User: The target is a CRAL-TRIO domain-containing protein from Pancrustacea.

Target sequence: MGDLESEERQLLVTETSGTTKFFDIQSSRNGSITNEEPPRPSIKSVPSESDSPRFRELLKRSQSIDLKEINHTGCIYQSGTDKSGRPVIVFIGKWFRTNDVDLEKAILFLLKVVDPVSTGDYVVVYFHSKTSRDNIPSYGWIKDVYRTLSYRYKKNLKAFYIVHPTLWTKLTCWWFSTFMAPAIKNKIINIHALSELEPHLNTKELNLPMFITEHDMSLNGLRFYEP

Starting minibinder: EEEERREELRKIVEKFIQKIVDLEFEDSDNEGESAEILLEFLRELSSNGFPFADYRDFVEILISDFSNDPLKEEIKRVIEENRR

Computed backbone of the complex, before any changes:
């Protein structure tokens, strides 16, 4: 254990999360199918003029390379919508083990999950519940992922909920907002109890692993869970 | 220039975040060690000429995580003496 730079990956997931293995509703939205004004497609599949060649290459690879290694962890998925109808990307930090997975494939899977919802407004709910050093990506890795991401991912992220925050999440968010992305400060919302998510989204639609609910009970009591 | 100074600050901050996070994960609840790391951080940034405003929020995040009120007051006192 000792990969302090692992924090950077979790922060990046905090700002722009990957693609769920079970969605594609957003891809049916209609847009122009002409090449006349490439910067103006309102829906997926037409690259923006601002997208780097590296981003385009990685996105293409994300759709052709075997990503079962990451997918089977269950750490990133789309589930439900918030109360404004925006898709919700869930990231479960405890299930992302930085020393056990191929971090290059993790970037590709992140793109695969996020790209379809990034064409419109979306939100991320990141659960830091019960994380350990094994779950903390490097700051170097976080920087590399952030620099790679299409601006669309960054622009269309409307809220980033950090559930069960710790000192690490607070320091990492400060670091990221200071050195990488100042605009992120306006999007981060710290959530100390699952009940605090209810004004924004339905937690039952998130398909959360039981350990998160149990952790929340241990921190905040059982009142939210009473009939 | 400006970019190099910002990179220098970032590297110093990352070093100290690593030290603090290492204590957090050791399940060592020794706020005294965290306070010593914070004071070392303040000395290093001051000696490198960084204005306190560049890292004030970092310091406040760390201090707000302390549960020991006398320790918080001591650190605030040291900060006032060294940076105001």
């Amino acid at each position: 254990m000792g990969d302090l730079e692992s924090e950077e990956r979790q922060l990046l997931v905090t700002e722009t999360s990957g693609t769920t293995k079970f969605f594609d509703i957003q891809s049916s939205r209609n847009g122009s199918i002409t090449n006349e004004e490439p910067p103006r497609p309102s829906i997926k599949s037409v690259p923006s003029e601002s997208d780097s060649p590296r981003f385009r290459e990685l996105l293409k690879r994300s759709q052709s390379i075997d990503l079962k290694e990451i997918n089977h962890t269950g750490c990133i998925y789309q589930s439900g919508t918030d109360k404004s109808g925006r898709p919700v990307i869930v990231f479960i930090g405890k299930w992302f083990r930085t020393n056990d997975v191929d971090l290059e494939k993790a970037i590709l899977f992140l793109l695969k999950v996020v790209d379809p919802v990034s064409t419109g407004d979306y939100v991320v709910v990141y659960f830091h519940s019960k994380t350990s050093r094994d779950n903390i990506p490097s700051y170097g890795w976080i920087k590399d992922v952030y620099r790679t991401l299409s601006y669309r991912y960054k622009k269309n992220l409307k809220a980033f909920y950090i559930v069960h925050p710790t000192l690490w999440t607070k320091l990492t968010c400060w670091w990221f907002s200071t050195f990488m992305a100042p605009a992120i400060k306006n999007k981060i919302i710290n959530i100390h109890a699952l009940s605090e998510l209810e004004p924004h989204l339905n937690t039952k639609e998130l398909n959360l692993p039981m350990f998160i609910t149990e952790h929340d009970m241990s921190l905040n009591g059982l009142r939210f869970y009473e009939p | 220039e400006e970019e190099e100074r910002r990179e220098e600050l970032r590297k110093i901050v990352e070093k100290f975040i690593q030290k603090i996070v290492d204590l957090e994960f050791e399940d060592s609840d020794n706020e005294g060690e965290s306070a010593e790391i914070l004071l070392e951080f303040l000395r290093e940034l001051s000696s490198n000429g960084f204005p306190f405003a560049d890292y004030r929020d970092f310091v406040e995040i760390l201090i707000s995580d302390f549960s020991n009120d006398p320790l918080k007051e001591e650190i605030k006192r040291v900060i006032e003496e060294n940076r105001r």

Reply: All structures and binding outcomes here are computed predictions, not measurements.

User: The first round swaps R10N, F25E and L62V into the binder. On the target, R10 touches F179 near the like-charged K143, F25 lies against S132, R133 and I136, and L62 meets L167. Is this a neutral change for binding?

Reply: Yes, it is predicted to be neutral, so the starting design remains the template. The pose shifts: N10 hydrogen-bonds to target W175, E25 bonds to the R133 backbone, and V62 touches L167 and K170. New polar contacts may offset lost packing.

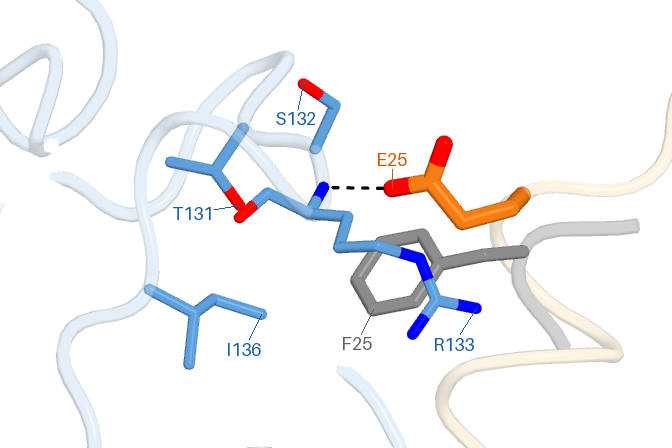
F25E beside target S132, R133 and I136, with the old side chain gray, the new one orange and target residues blue. Only one of the repeated predictions is pictured each time, with dashes for its possible hydrogen bonds; a bond that most other predictions lack is treated as absent in the text.

User: Next come V21I and D57G. V21 rests on target W168, and D57 on W174. True or false: predicted binding changes very little.

Reply: False; predicted binding improves, and both swaps enter the template. I21 still meets W168, while G57 only grazes W174. A larger hydrophobic side chain may fit W168 better, or removing a charge beside W174 may help; this round cannot separate the two.

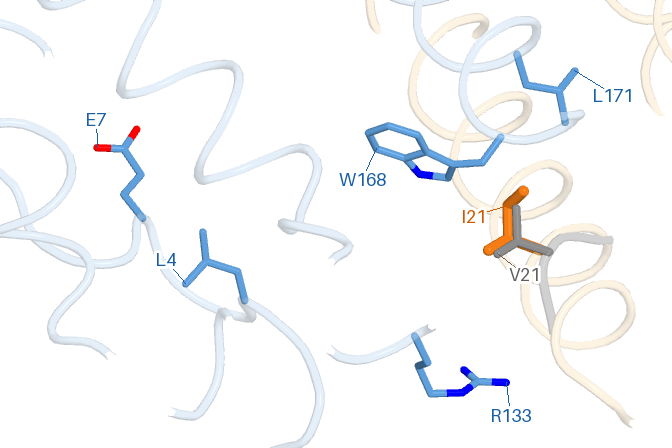
V21I near target R133, W168 and L171.

User: Judge the R10E, I21F, F25E variant. R10 sits by target K143 and F179, I21 on W168, and F25 on S132, R133 and I136. Does binding drop?

Reply: No, it holds steady in the prediction, and the template stays. E10 forms a salt bridge with target K143 and a hydrogen bond to W175. F21 adds R133 and I136, while E25 loses I136 but bonds to the R133 backbone. Gains and losses may cancel.

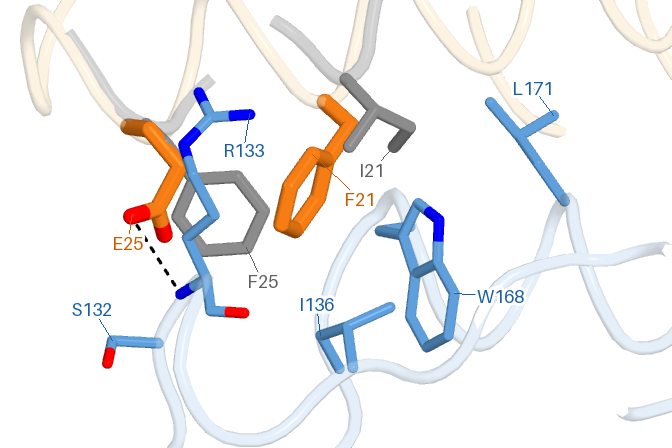
F25E and I21F among target S132, R133, I136 and W168.

User: I'm curious about E14L, I17L and F25E. E14 touches target Y139 and hydrogen-bonds to W175, I17 contacts Y139 and L171, and F25 covers the loop around R133. Is the target held more firmly?

Reply: No, far less firmly by prediction. The binder shifts, with L14 against target E8 and W175, L17 against L171, T172 and W175, and E25 just brushing target T14. Neither leucine reaches Y139, and binder D22 loses its salt bridge to R133. Losing both anchors plausibly explains the fall.

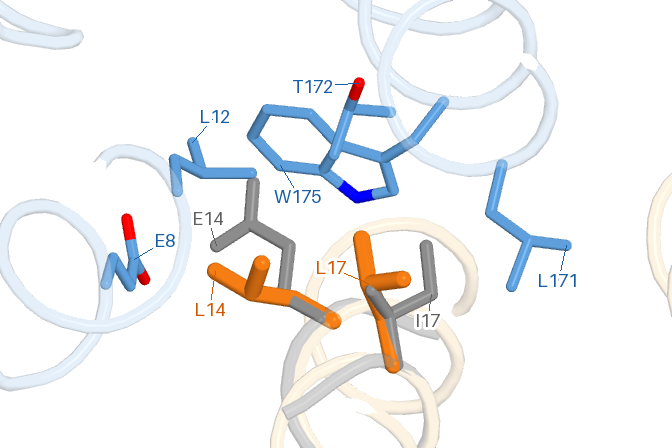
E14L and I17L near target E8, L171, T172 and W175, with the old binder laid onto the new pose.

User: Are R10F, E14K and I17L likely to reinforce the interaction? R10 touches target F179, E14 meets Y139 and W175, and I17 meets Y139 and L171.

Reply: No, they likely undermine it severely. In a shifted pose, F10 lies on target W175 and F179, K14 on W175, and L17 on L171, T172 and W175. Again positions 14 and 17 both leave Y139, and a lysine may be unwelcome near target K143.

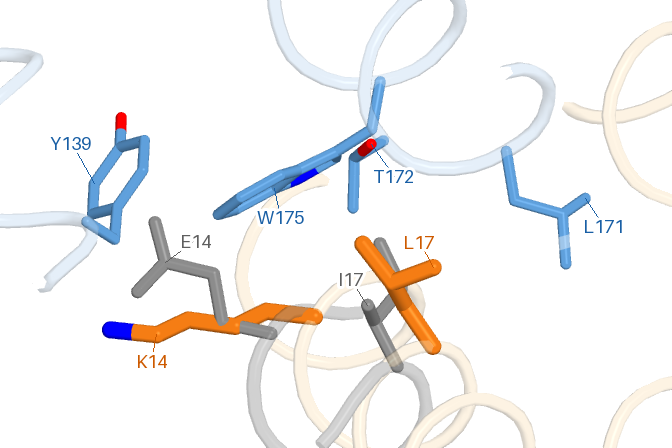
I17L and E14K beside target Y139, L171, T172 and W175.

User: Take L9R, R10I and F58L. L9 and R10 both touch target F179, and F58 sits against L171 and W174. Is this change neutral?

Reply: Yes, predicted binding is about the same, and the template is unchanged. R9 makes no stable contact, I10 keeps target F179, and L58 keeps only W174. Removing the positive charge near K143 may compensate for the thinner packing.

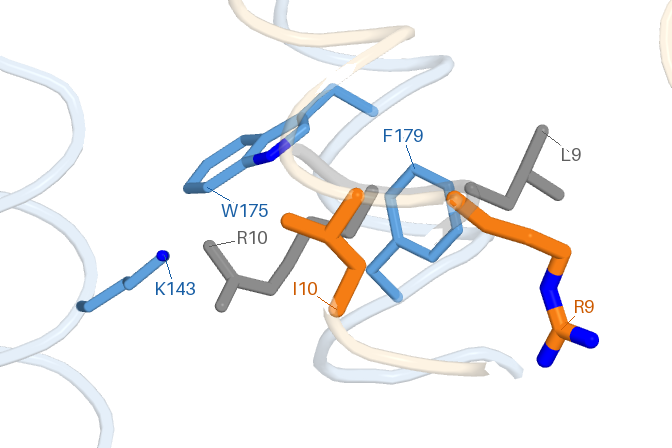
R10I and L9R near target K143, W175 and F179.

User: Now I17M, I21Y and E24L. I17 contacts target Y139 and L171, I21 contacts W168, and E24 contacts L167. True or false: binding barely changes.

Reply: False; predicted binding deteriorates. Yet M17 adds target W168, T172 and W175, Y21 adds R133 and I136, and L24 adds W168. These contacts don't explain the loss, though they show that touching more of the target need not mean fitting it better.

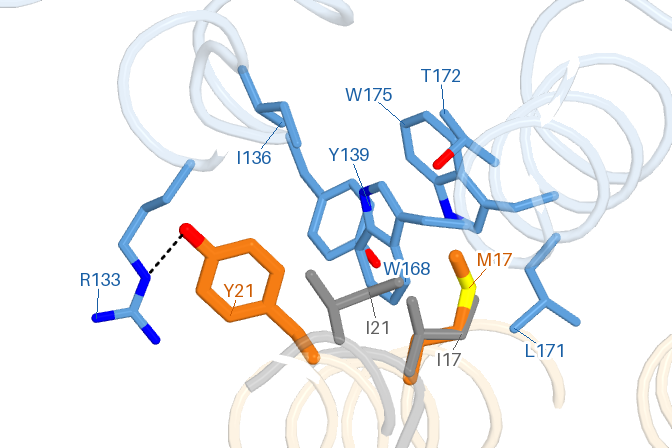
I17M and I21Y among target R133, I136, Y139, W168, L171 and W175.

User: Judge E24F with D65W, where both old residues touch target L167. Does binding drop?

Reply: No, it is predicted to hold steady, and neither swap is kept. Both aromatic side chains meet target T166 and L167. This edge of the site seems to accept bulk without rewarding it.

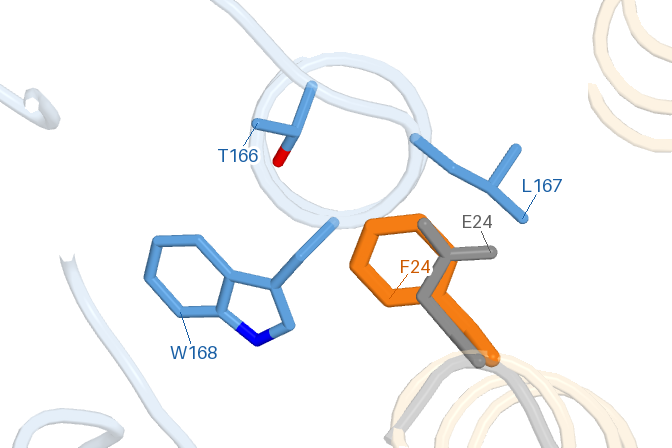
E24F beside target T166, L167 and W168.

User: I'd like your view on I17L, I21F and F25L. I17 meets target Y139 and L171, I21 meets W168, and F25 meets S132, R133 and I136. Is the grip firmer than the template's?

Reply: No, the predicted grip is weaker. The pose moves, and L17 trades target Y139 for T172, W175 and a backbone hydrogen bond to W168. F21 picks up R133 and I136, L25 loses I136, and binder E14 loses its bond to W175. The altered seating of the first helix may be responsible.

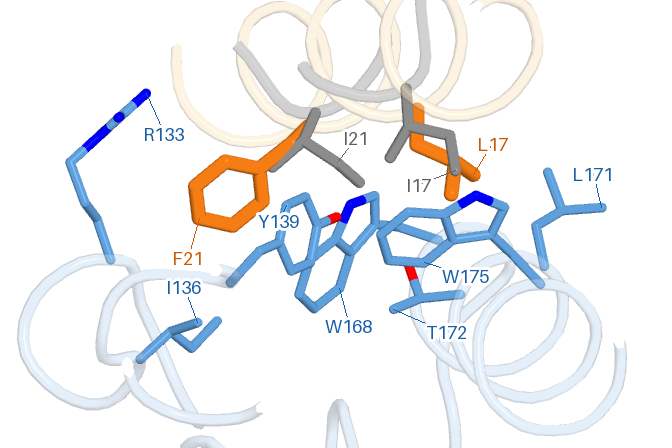
I17L and I21F among target R133, Y139, W168, L171 and W175.

User: Is the interaction likely to be reinforced by I17L with F58L? I17 lies on target Y139 and L171, and F58 on L171 and W174.

Reply: No, it is likely left as is, and so is the template. L17 keeps both target partners and adds W175, while L58 touches only W174. Leucine can therefore be tolerated at 17, perhaps because the smaller residue at 58 leaves room around L171.

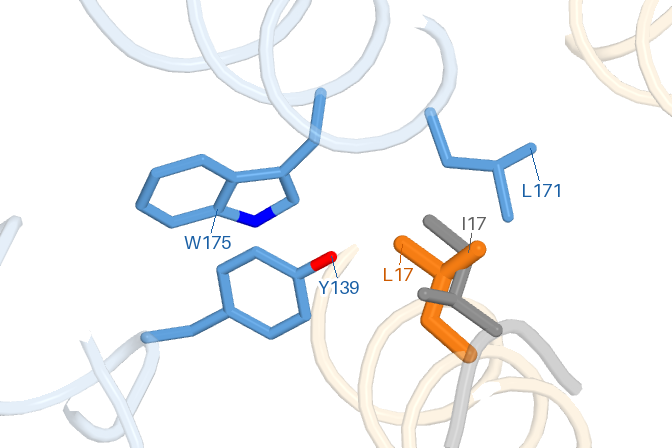
I17L against target Y139, L171 and W175.

User: Consider D22W, F25I and I61E. D22 holds target R133 by a salt bridge and a backbone hydrogen bond, F25 covers that same loop, and I61 rests on K170, L171 and W174. Is this neutral?

Reply: No, it is predicted to be highly detrimental. The binder shifts, W22 and I25 merely lean on target R133, and E61 hydrogen-bonds to N190 and, through its backbone, K170. Losing the salt bridge and putting a charge where hydrophobic packing was could each be costly.

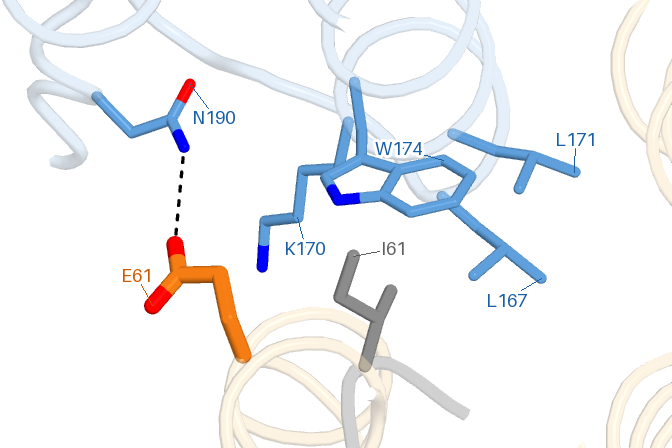
I61E near target K170, L171, W174 and N190.

User: Next are R10E, L45A and F58L. R10 touches target F179 near K143, L45 in the second helix has no lasting target contact, and F58 meets L171 and W174. True or false: binding changes very little.

Reply: False; predicted binding improves, and all three join the template. E10 pairs with target K143, hydrogen-bonds to W175 and keeps F179, while binder E14 lets go of W175. A45 stays off the target, and L58 touches W174. Turning repulsion into attraction is an appealing explanation, but R10E and F58L each appear in earlier neutral rounds, so no single swap earns the credit.

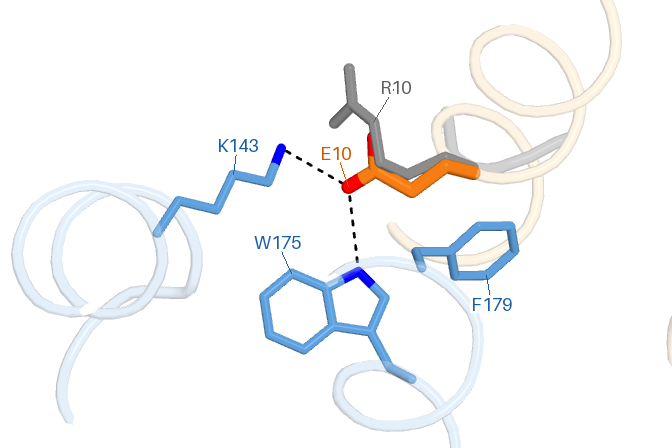
R10E beside target K143, W175 and F179.

User: Judge I17L with F25E on this template. I17 contacts target Y139 and L171, and F25 contacts S132, R133 and I136. Does binding drop?

Reply: Yes, it drops in the prediction. The pose shifts as L17 adds target W175 and E25 gives up I136 for a bond to the R133 backbone. The hydrogen bond to W175 passes from binder E10 back to E14, suggesting a disturbed fit there.

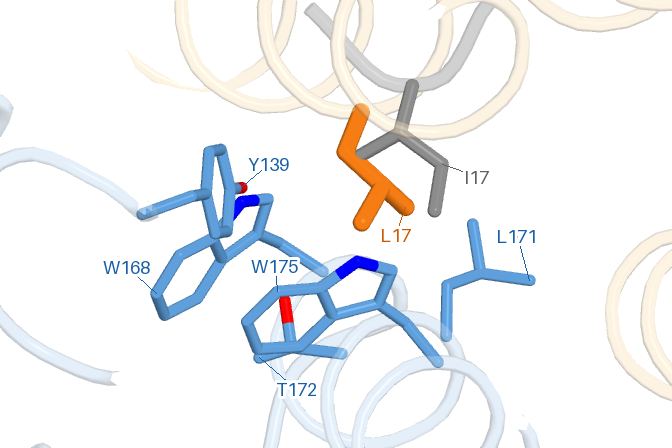
I17L near target Y139, L171 and W175.

User: I wonder about I17L with I21F. I17 sits on target Y139 and L171, and I21 now touches both W168 and L171. Is the target bound more firmly?

Reply: No, less firmly, as modelled. L17 again adds target W175, and F21 trades L171 for R133 and I136. Binder E10 once more cedes its W175 bond to E14. I17L is common to both rounds, making it the suspect, although it is never tested alone.

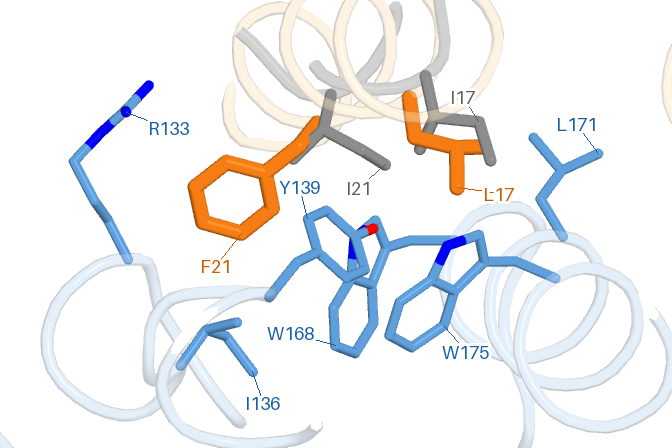
I17L and I21F among target R133, I136, Y139, W168, L171 and W175.

User: Would R6V, F25Y and L58I reinforce the interaction? R6 hydrogen-bonds to the backbone of target T178, F25 lies on S132, R133 and I136, and L58 meets W174.

Reply: No, they likely leave it as is, and the template stands. V6 touches target F179, Y25 keeps all three loop contacts, and I58 meets L171 and W174. The similar side chains at 25 and 58 seem to do the same jobs, and the T178 bond looks replaceable.

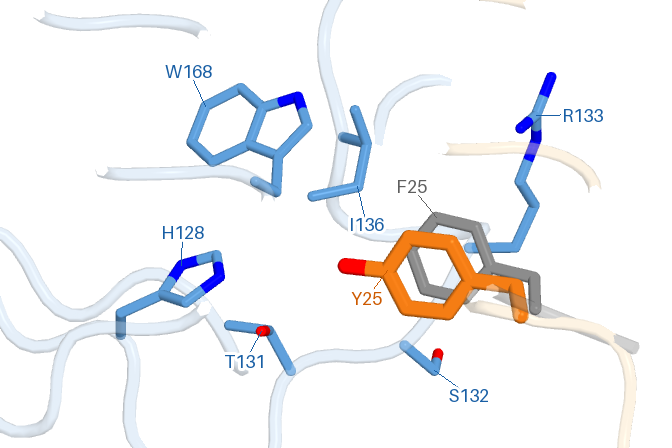
F25Y beside target S132, R133 and I136.

User: What about E10N, L23A and F25E? E10 engages target K143, W175 and F179, L23 makes no consistent contact, and F25 covers the R133 loop. Is the change neutral?

Reply: Yes, neutral by prediction, so the template remains. N10 loses the salt bridge but keeps target W175 and F179, A23 stays clear of the target, and E25 forms a salt bridge with R133. Either the new charge pair compensates, or the one at 10 is not essential.

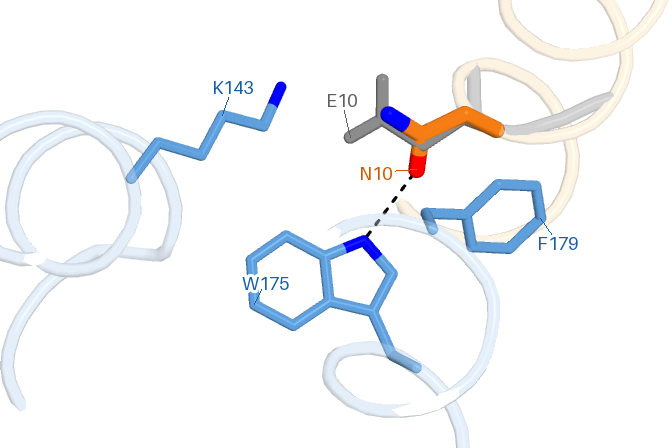
E10N near target K143, W175 and F179, with the old binder laid onto the new pose.

User: Take E24D, Y55P and L58G. E24 grazes target L167, Y55 grazes W174, and L58 rests against W174. True or false: binding changes very little.

Reply: False; predicted binding deteriorates sharply. The variant has no reliable placement on the target, so its contacts cannot be read. Proline and glycine both tend to destabilize helices, and beside the existing G57 they may unsettle the binder's third helix.

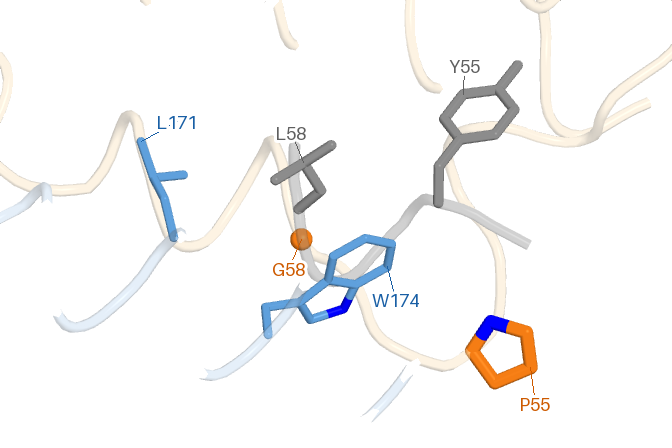
Y55P and L58G near target L171 and W174, with the variant laid onto the earlier design's pose.

User: Which design comes out best overall?

Reply: The template carrying R10E, V21I, L45A, D57G and F58L. It is predicted to bind better than the start, with a confidently modelled interface.

Final sequence: EEEERREELEKIVEKFIQKIIDLEFEDSDNEGESAEILLEFLREASSNGFPFADYRGLVEILISDFSNDPLKEEIKRVIEENRR

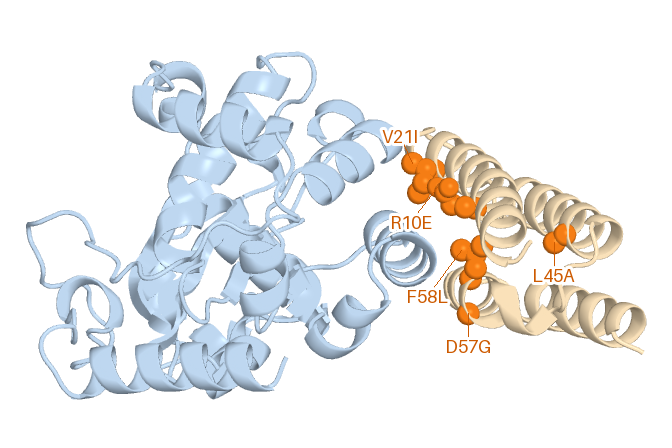
The final complex, with the target pale blue, the binder pale orange and side chains that differ from the start as orange spheres.

User: What does this target want from a binder?

Reply: The predictions favor hydrophobic side chains from the binder's first and third helices against the target's aromatic-rich surface. Binder V13 covers target W174 and F179, I17 meets Y139 and L171, I21 meets W168 and L171, and I61 spans K170, L171 and W174. Position 58 accepts leucine, isoleucine or phenylalanine against W174.

Around that core, they favor acidic residues facing the target's positive charges: binder E10 and E14 at K143, and D22 at R133. Position 10 tolerates several alternatives, whereas both variants replacing E14 fare far worse, albeit alongside other swaps. Position 25 can meet the R133 loop with an aromatic ring or, in some combinations, glutamate.

The predictions give no reason to add bulk at 24 or 65, or to go beyond isoleucine at 21. They caution against replacing I17, losing contact with target Y139, giving up D22 and I61 together, and adding proline and further glycine to the third helix.